# Reshaping a minibinder against an immunity protein 35 domain

The surface covered by this 88-residue minibinder includes a stretch of β-strand, a patch of aromatic side chains and a lysine-bearing helix. It belongs to an immunity protein 35 domain-containing protein from an unclassified Microbacterium. All structures and binding effects described here were computed, and none was measured.

Target sequence: MHMHEHRLDTPALDLAKEVASSLRRYFGDRVTALAISNVIDDRNHVEFSVLFEAYSFFPVIFNYDRGFFGFGIVYGDRAVGVEPLGGHWASFGEFGRVLEQLDEELRLRIPDKYLDAKGWVGRSGH

Starting binder: NKKSYTYFVDDGFYVFGTPDDSEDEREKTRKQMEKYYKSRIERLKENIEELEELAEEYEDDEEFVKVLRELIKIKKIKLKIYEKKLKK

In silico complex, binder last:
Amino acid sequence: MHMHEHRLDTPALDLAKEVASSLRRYFGDRVTALAISNVIDDRNHVEFSVLFEAYSFFPVIFNYDRGFFGFGIVYGDRAVGVEPLGGHWASFGEFGRVLEQLDEELRLRIPDKYLDAKGWVGRSGH
Amino acid sequence: NKKSYTYFVDDGFYVFGTPDDSEDEREKTRKQMEKYYKSRIERLKENIEELEELAEEYEDDEEFVKVLRELIKIKKIKLKIYEKKLKK
């Protein structure tokens, strides 16, 4: 893939689909209800969100804006952010590490008994 | 060119729609979305039933049952939303 070049015809939707596929690959059956929303595909402005439900328990939102990304775990009327190391939202090169971080934050907030009952105890998504 | 739109990506199905779709394409999208919502409804019903069984299994653990009951409540709300989408 062309890493650092903005392609005139590359739609934000293709990037969003790539994110959704990566989430499915990492989490397997622990991710459901994937949806892509808020797509902006403008000259020098690519923005989108990917929404999903993690562990059949928490809504999660992935936000991408002009090369930066982050995750938010939604509960009640607030969200807990999960950002790349150093607070910088970055390219997909850091995506695997941030997914591990997200998974750790999710598991800290989900009862172990629930994870046991679903057969999801332990493990990274891959 | 600015566009904002939503697509559903779940369980290996991609449901697409754009404002530029022809009427024929919109009809195909409506049928795909109907299949998708029917599938989601079935899965939600199974999920709710599983959670209710789990709440009975752990009925002596009041804190855990409270968590399960709240999750069931949220999923029943989502089920009603999806059922509405099928009914127009």

The binder initially laid its N-terminal loop along target Leu34 to Val39, while its two helices covered the region around target Glu53, Phe57 and Pro111 to Lys118. Each variant was compared with the parent sequence, meaning the best design up to that point.

## The face of the two helices

Leu51Ile with Lys75Gln was predicted to weaken binding. In the binder, Leu51 of the first helix had grazed target Tyr114, while Lys75 of the second had formed a salt bridge with target Glu53 and a hydrogen bond to the target's Ser56 backbone. Glutamine cannot form a salt bridge, but the variant could not be placed reliably, so the cause remained uncertain.

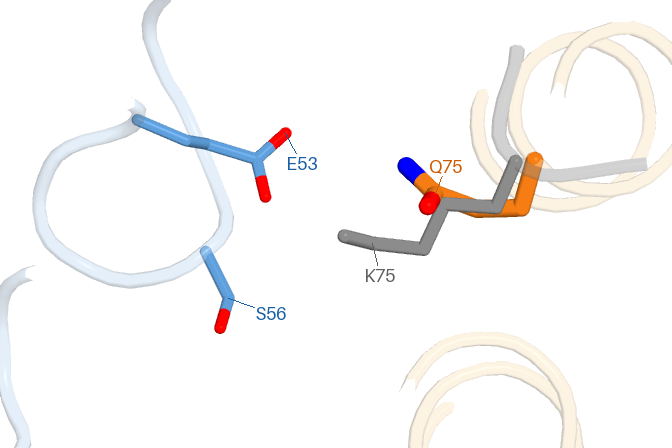
Lys75Gln overlaid on the parent's pose near target Glu53 and Ser56, with the old side chain gray, the new one orange and target residues blue. Throughout, dashed lines are the polar contacts of just the one model drawn; the text follows the consensus of the predictions, so the two can differ.

Arg40Lys, Tyr58Asn and Leu68Lys gave a predicted loss. The original residues had touched target Ala33, Lys113 and, faintly, Tyr114, respectively. No dependable binding mode emerged, perhaps because one change removed a ring and another put a charge beside an aromatic surface.

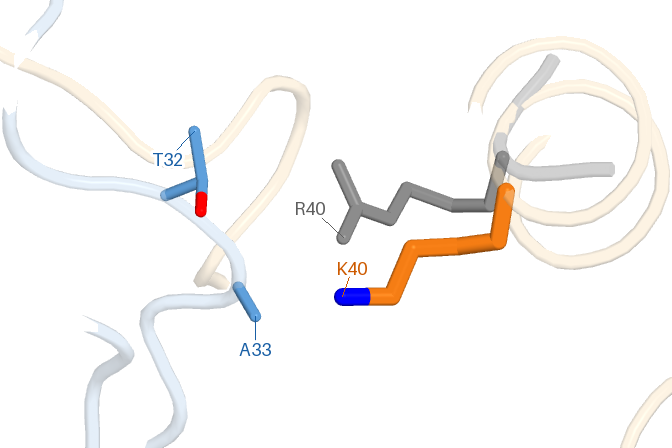
Arg40Lys overlaid on the parent's pose, near target Thr32 and Ala33.

With Thr6Leu, Val9Ala and Phe64Asn, the modelled interaction got weaker. Binder Thr6 and Val9 had rested on the target strand, and binder Phe64 against target Pro111, Lys113 and Tyr114. Alanine and asparagine offer less nonpolar surface, a plausible reason why the variant found no clear placement.

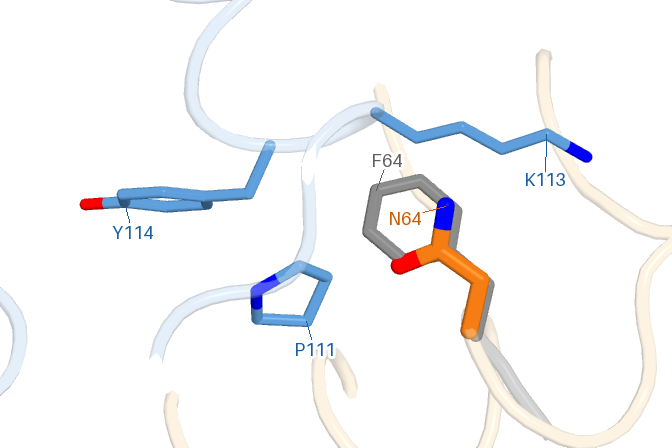
Phe64Asn overlaid on the parent's pose, beside target Pro111, Lys113 and Tyr114.

Leu54Phe, Leu68Met and Leu71Tyr left predicted binding about the same, and were not kept. All three reached more of the target: Phe54 added target Tyr114 and Lys118, Met68 met target Phe57 and Pro111, and Tyr71 extended to target Phe58 and Tyr75. Wider contact alone was evidently not enough.

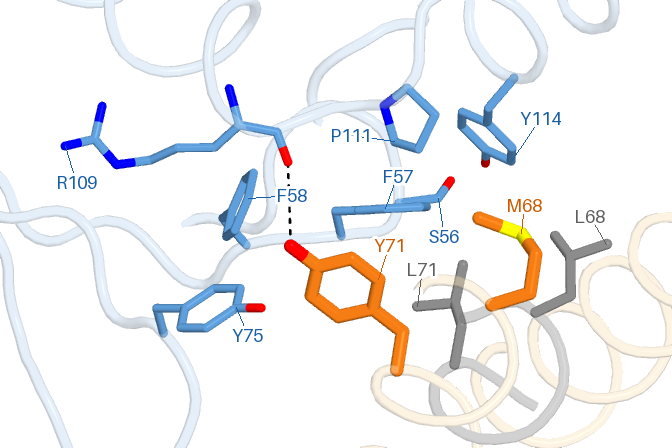
Leu71Tyr and Leu68Met among target Phe57, Phe58, Tyr75, Pro111 and Tyr114.

Asn47Glu with Leu51Asp gave a predicted gain and became the parent sequence. Where leucine had only brushed target Tyr114, binder Asp51 hydrogen-bonded to it and formed a salt bridge with target Lys118. Binder Leu54 and Leu68 also settled against that tyrosine. These contacts probably outweighed two apparent costs: binder Glu47 lay near the like-charged target Glu53, and binder Lys75 lost its bridge to that residue.

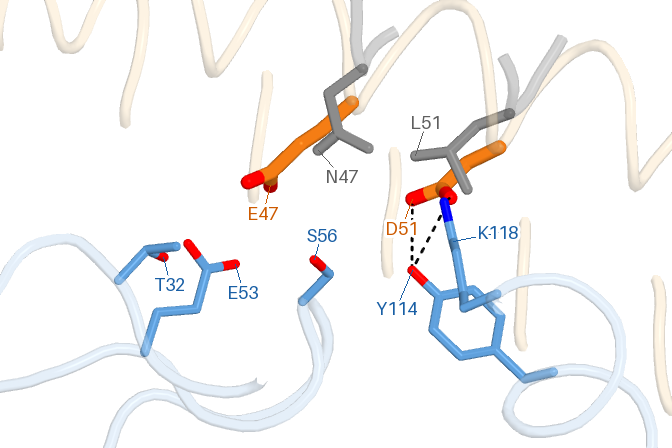
Leu51Asp and Asn47Glu with target Glu53, Ser56, Tyr114 and Lys118.

Glu47Thr, Tyr58Asp and Phe64Gln produced a large predicted loss, with no trustworthy pose. Threonine removed the like charge near target Glu53, but the other changes stripped away both binder rings flanking target Lys113. A lysine's long hydrocarbon stem may be better served by such rings than by small polar groups.

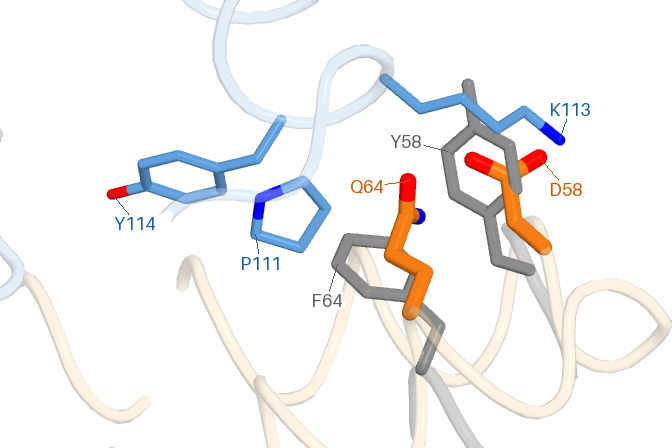
Phe64Gln and Tyr58Asp near target Pro111, Lys113 and Tyr114.

Arg43Phe with Leu71Phe was predicted to weaken binding. Binder Phe43 met target Thr32, and Phe71 kept leucine's partners, target Phe57 and Tyr114. However, the binder shifted, its Val67 left target Phe57, and its loop rearranged along the strand. The added bulk may have disturbed the fit.

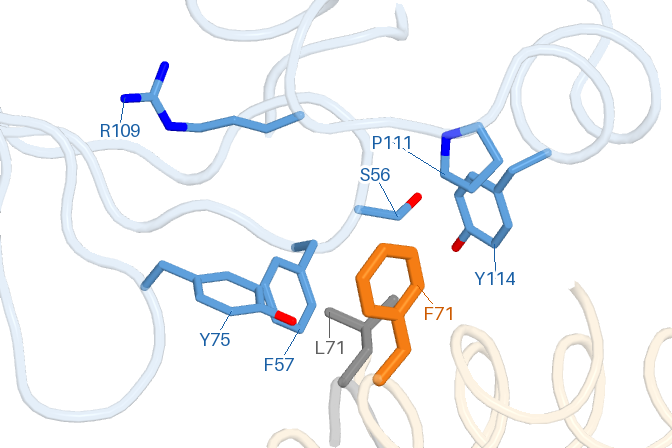
Leu71Phe near target Phe57, Tyr75, Pro111 and Tyr114.

## The N-terminal loop and the charged rim

Phe8Met, Tyr14Phe and Glu46Lys made the modelled interaction stronger, and all three were carried forward. Flexible binder Met8 lay against target Ala35, which phenylalanine had only skimmed, and binder Arg43 gained contact with target Thr32. Neither Phe14 nor Lys46 of the binder touched the target steadily, and no single change could be credited.

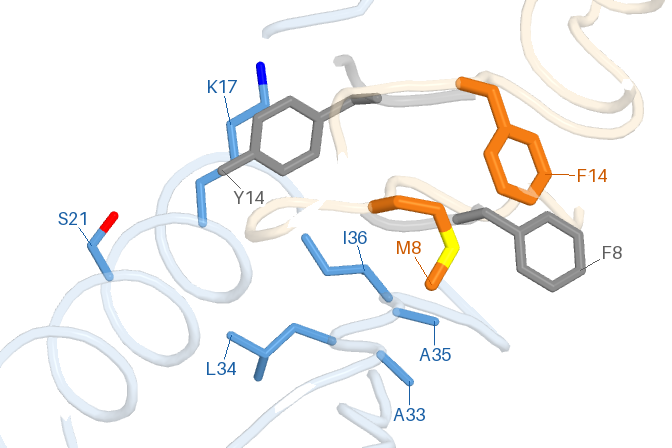
Tyr14Phe and Phe8Met near target Lys17, Ser21 and Ala33 to Ile36.

After Glu50Lys and Lys78Arg, predicted binding was essentially unchanged, so the parent stayed. The binder gave up salt bridges to target Lys118 and Glu53, while its Arg78 found target Pro59 and its Tyr5 found target Val39. Either the bridges contributed little or the new contacts compensated.

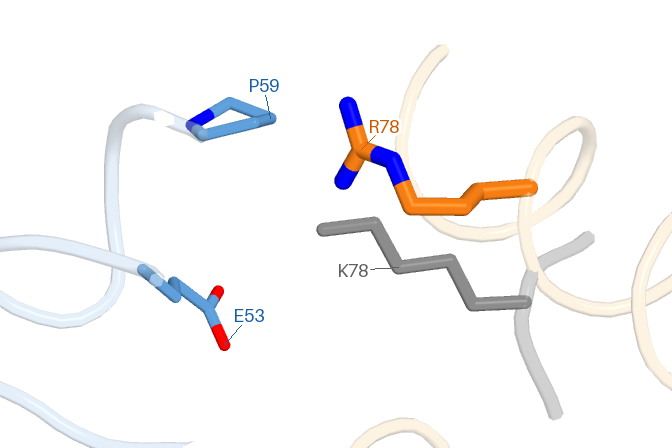
Lys78Arg with target Glu53 and Pro59.

Thr6Ala, Tyr7Phe and Arg40Gln brought no clear predicted gain or loss, and were set aside. Binder position 7 let go of target Leu13 and Ile36, position 6 lost its faint contacts, and position 40 lost a salt bridge to target Glu53. Binder Arg43 took over that bridge and binder Phe13 reached target Lys17, suggesting that neighbours could fill in.

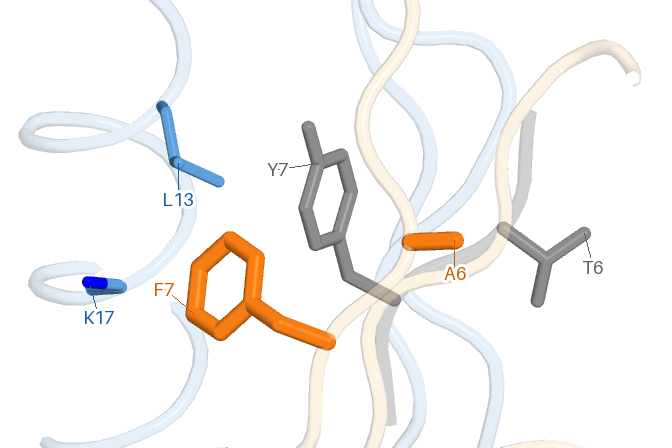
Tyr7Phe and Thr6Ala near target Leu13 and Lys17, with the parent overlaid on the new pose.

Tyr36Arg, Arg40Gln and Asp61Trp were predicted to weaken binding greatly, leaving the binder's position unresolved. Binder Tyr36 had lightly touched target Ala33, and binder Asp61 had paired with target Lys113, a salt bridge tryptophan cannot make. Since Arg40Gln had been tolerated in the previous variant, suspicion fell mainly on the other two changes.

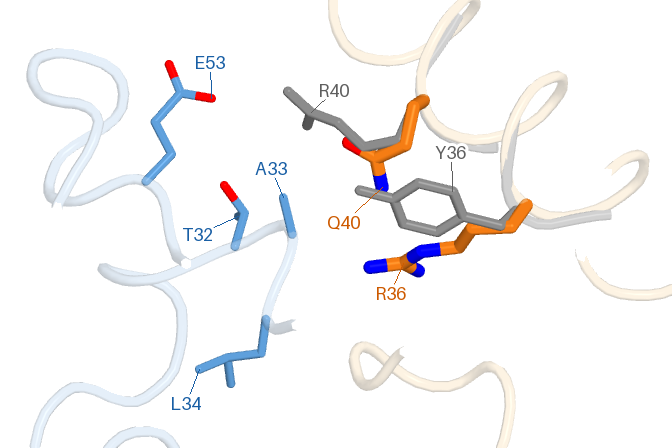
Arg40Gln and Tyr36Arg near target Thr32, Ala33, Leu34 and Glu53.

Lys3Asp with Asp20Glu gave a predicted loss. Binder position 3 went from grazing target Arg7 and Val39 to grazing only the valine, and position 20 had no lasting contact either way. The binder shifted, losing its Arg40 contact with target Ala33 and its Val67 contact with target Pro111, for reasons the changed residues' contacts did not reveal.

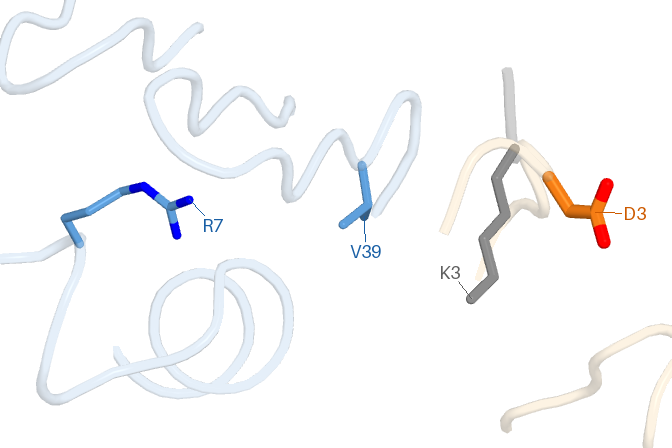
Lys3Asp near target Arg7 and Val39.

For Pro19Lys with Tyr58Arg, the modelled interaction got much weaker. Binder Arg58 scarcely reached target Lys113, where tyrosine had made firm contact, and the like charges may have repelled. Binder position 19 held no steady contact, but losing a rigid proline could have loosened the loop, whose Tyr7 left target Leu13.

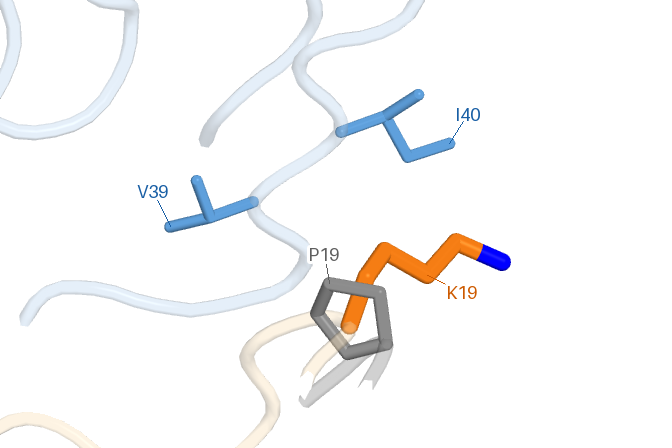
Pro19Lys near target Val39 and Ile40, with the parent overlaid on the new pose.

Tyr36Phe with Glu50Gln was predicted to weaken binding. Binder position 36 lost its light touch on target Ala33, and the salt bridge from position 50 to target Lys118 became a hydrogen bond. The lost charge was not a sufficient explanation, since the earlier Glu50Lys variant had held level, so the tyrosine's hydroxyl may have mattered.

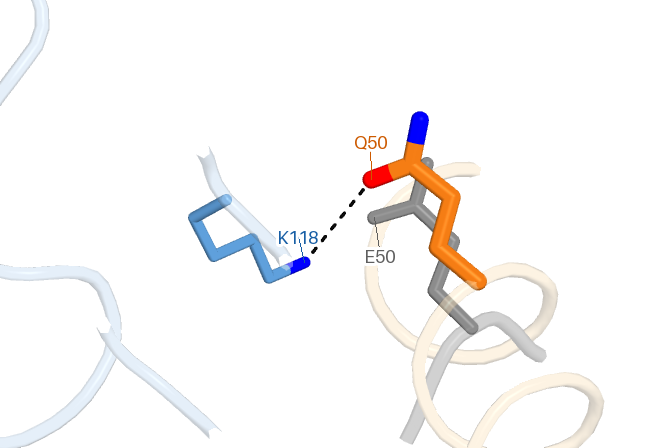
Glu50Gln beside target Lys118.

Tyr5Val, Tyr7Phe and Lys78Asp yielded a predicted gain and entered the parent sequence. Binder positions 5 and 7 lost their hold on the target strand, and Asp78 traded a salt bridge with target Glu53 for a slight touch on target Pro59. As the binder shifted, its Phe13 met target Lys17 and its Tyr36 met target Ala35. The benefit may have come from this reseating, although Tyr7Phe had brought none in its earlier combination.

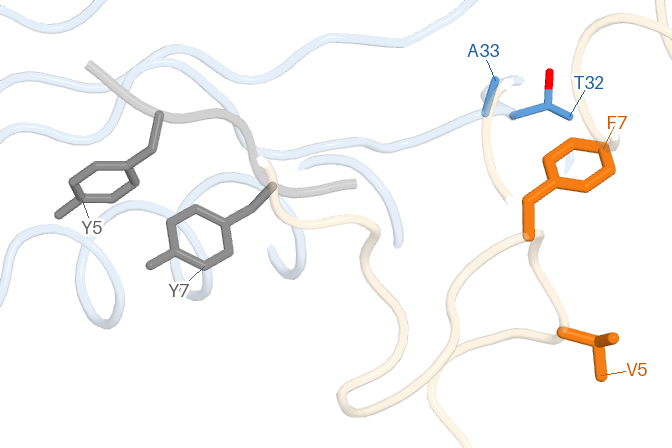
Tyr7Phe and Tyr5Val with target Thr32 and Ala33, the parent overlaid on the new pose.

## Around the target's aromatic patch

Phe64Asp, Glu70Val and Leu71Val caused a large predicted loss, and no credible complex was found. Binder Glu70 had lain against target Tyr75, and binder Leu71 against target Phe57 and Tyr114. Shortening both while putting a charge beside target Pro111 probably hollowed out the nonpolar contact.

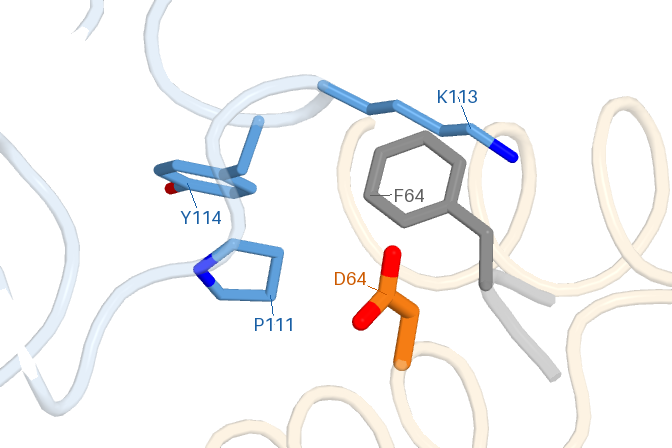
Phe64Asp beside target Pro111, Lys113 and Tyr114.

With Tyr58Phe and Phe64Tyr, the modelled interaction got weaker. Both binder rings kept their partners, and Tyr64 even added a hydrogen bond to the backbone of target Tyr114. The contacts did not explain the loss, though taking a hydroxyl out of water can cost more than its new bond returns.

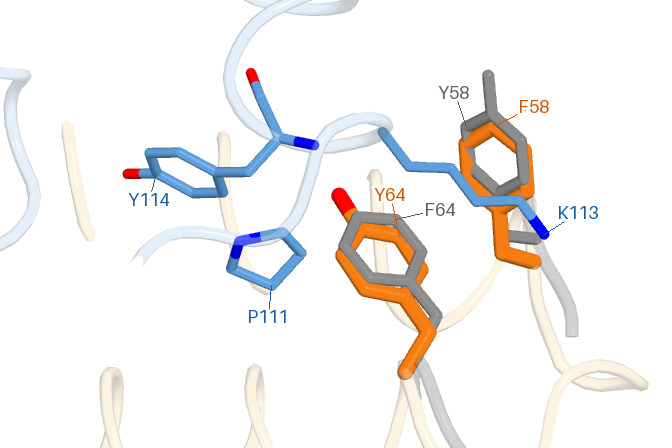
Phe64Tyr and Tyr58Phe near target Pro111, Lys113 and Tyr114.

## What this target wants

The best design combined Tyr5Val, Tyr7Phe, Phe8Met, Tyr14Phe, Glu46Lys, Asn47Glu, Leu51Asp and Lys78Asp. It had a confidently modelled interface and a large predicted gain over the start.

Final binder: NKKSVTFMVDDGFFVFGTPDDSEDEREKTRKQMEKYYKSRIERLKKEIEEDEELAEEYEDDEEFVKVLRELIKIKKIDLKIYEKKLKK

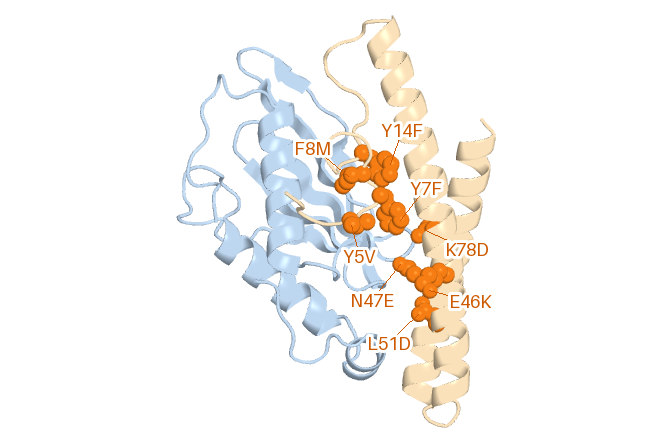
The final complex, with the target pale blue, the binder pale orange and side chains that differ from the start as orange spheres.

The predictions favored nonpolar cover over target Phe57, Pro111 and Tyr114, supplied by binder Leu54, Phe64, Val67, Leu68 and Leu71. Around it they favored binder Asp51 meeting target Tyr114 and Lys118, with binder Tyr58 and Asp61 beside target Lys113. Along the target strand, the best model used binder residues 13 to 17, with hydrophobic side chains and backbone hydrogen bonds to target Ile36 and Val39, and with binder Tyr36 alongside.

Every variant that replaced binder Tyr36, Tyr58, Asp61 or Phe64 gave a predicted loss, though always together with other changes. The predictions therefore favored keeping these residues, and especially avoiding small polar side chains at 58 and 64. Extra bulk at binder position 71 brought no predicted benefit, and individual salt bridges to target Glu53 appeared dispensable.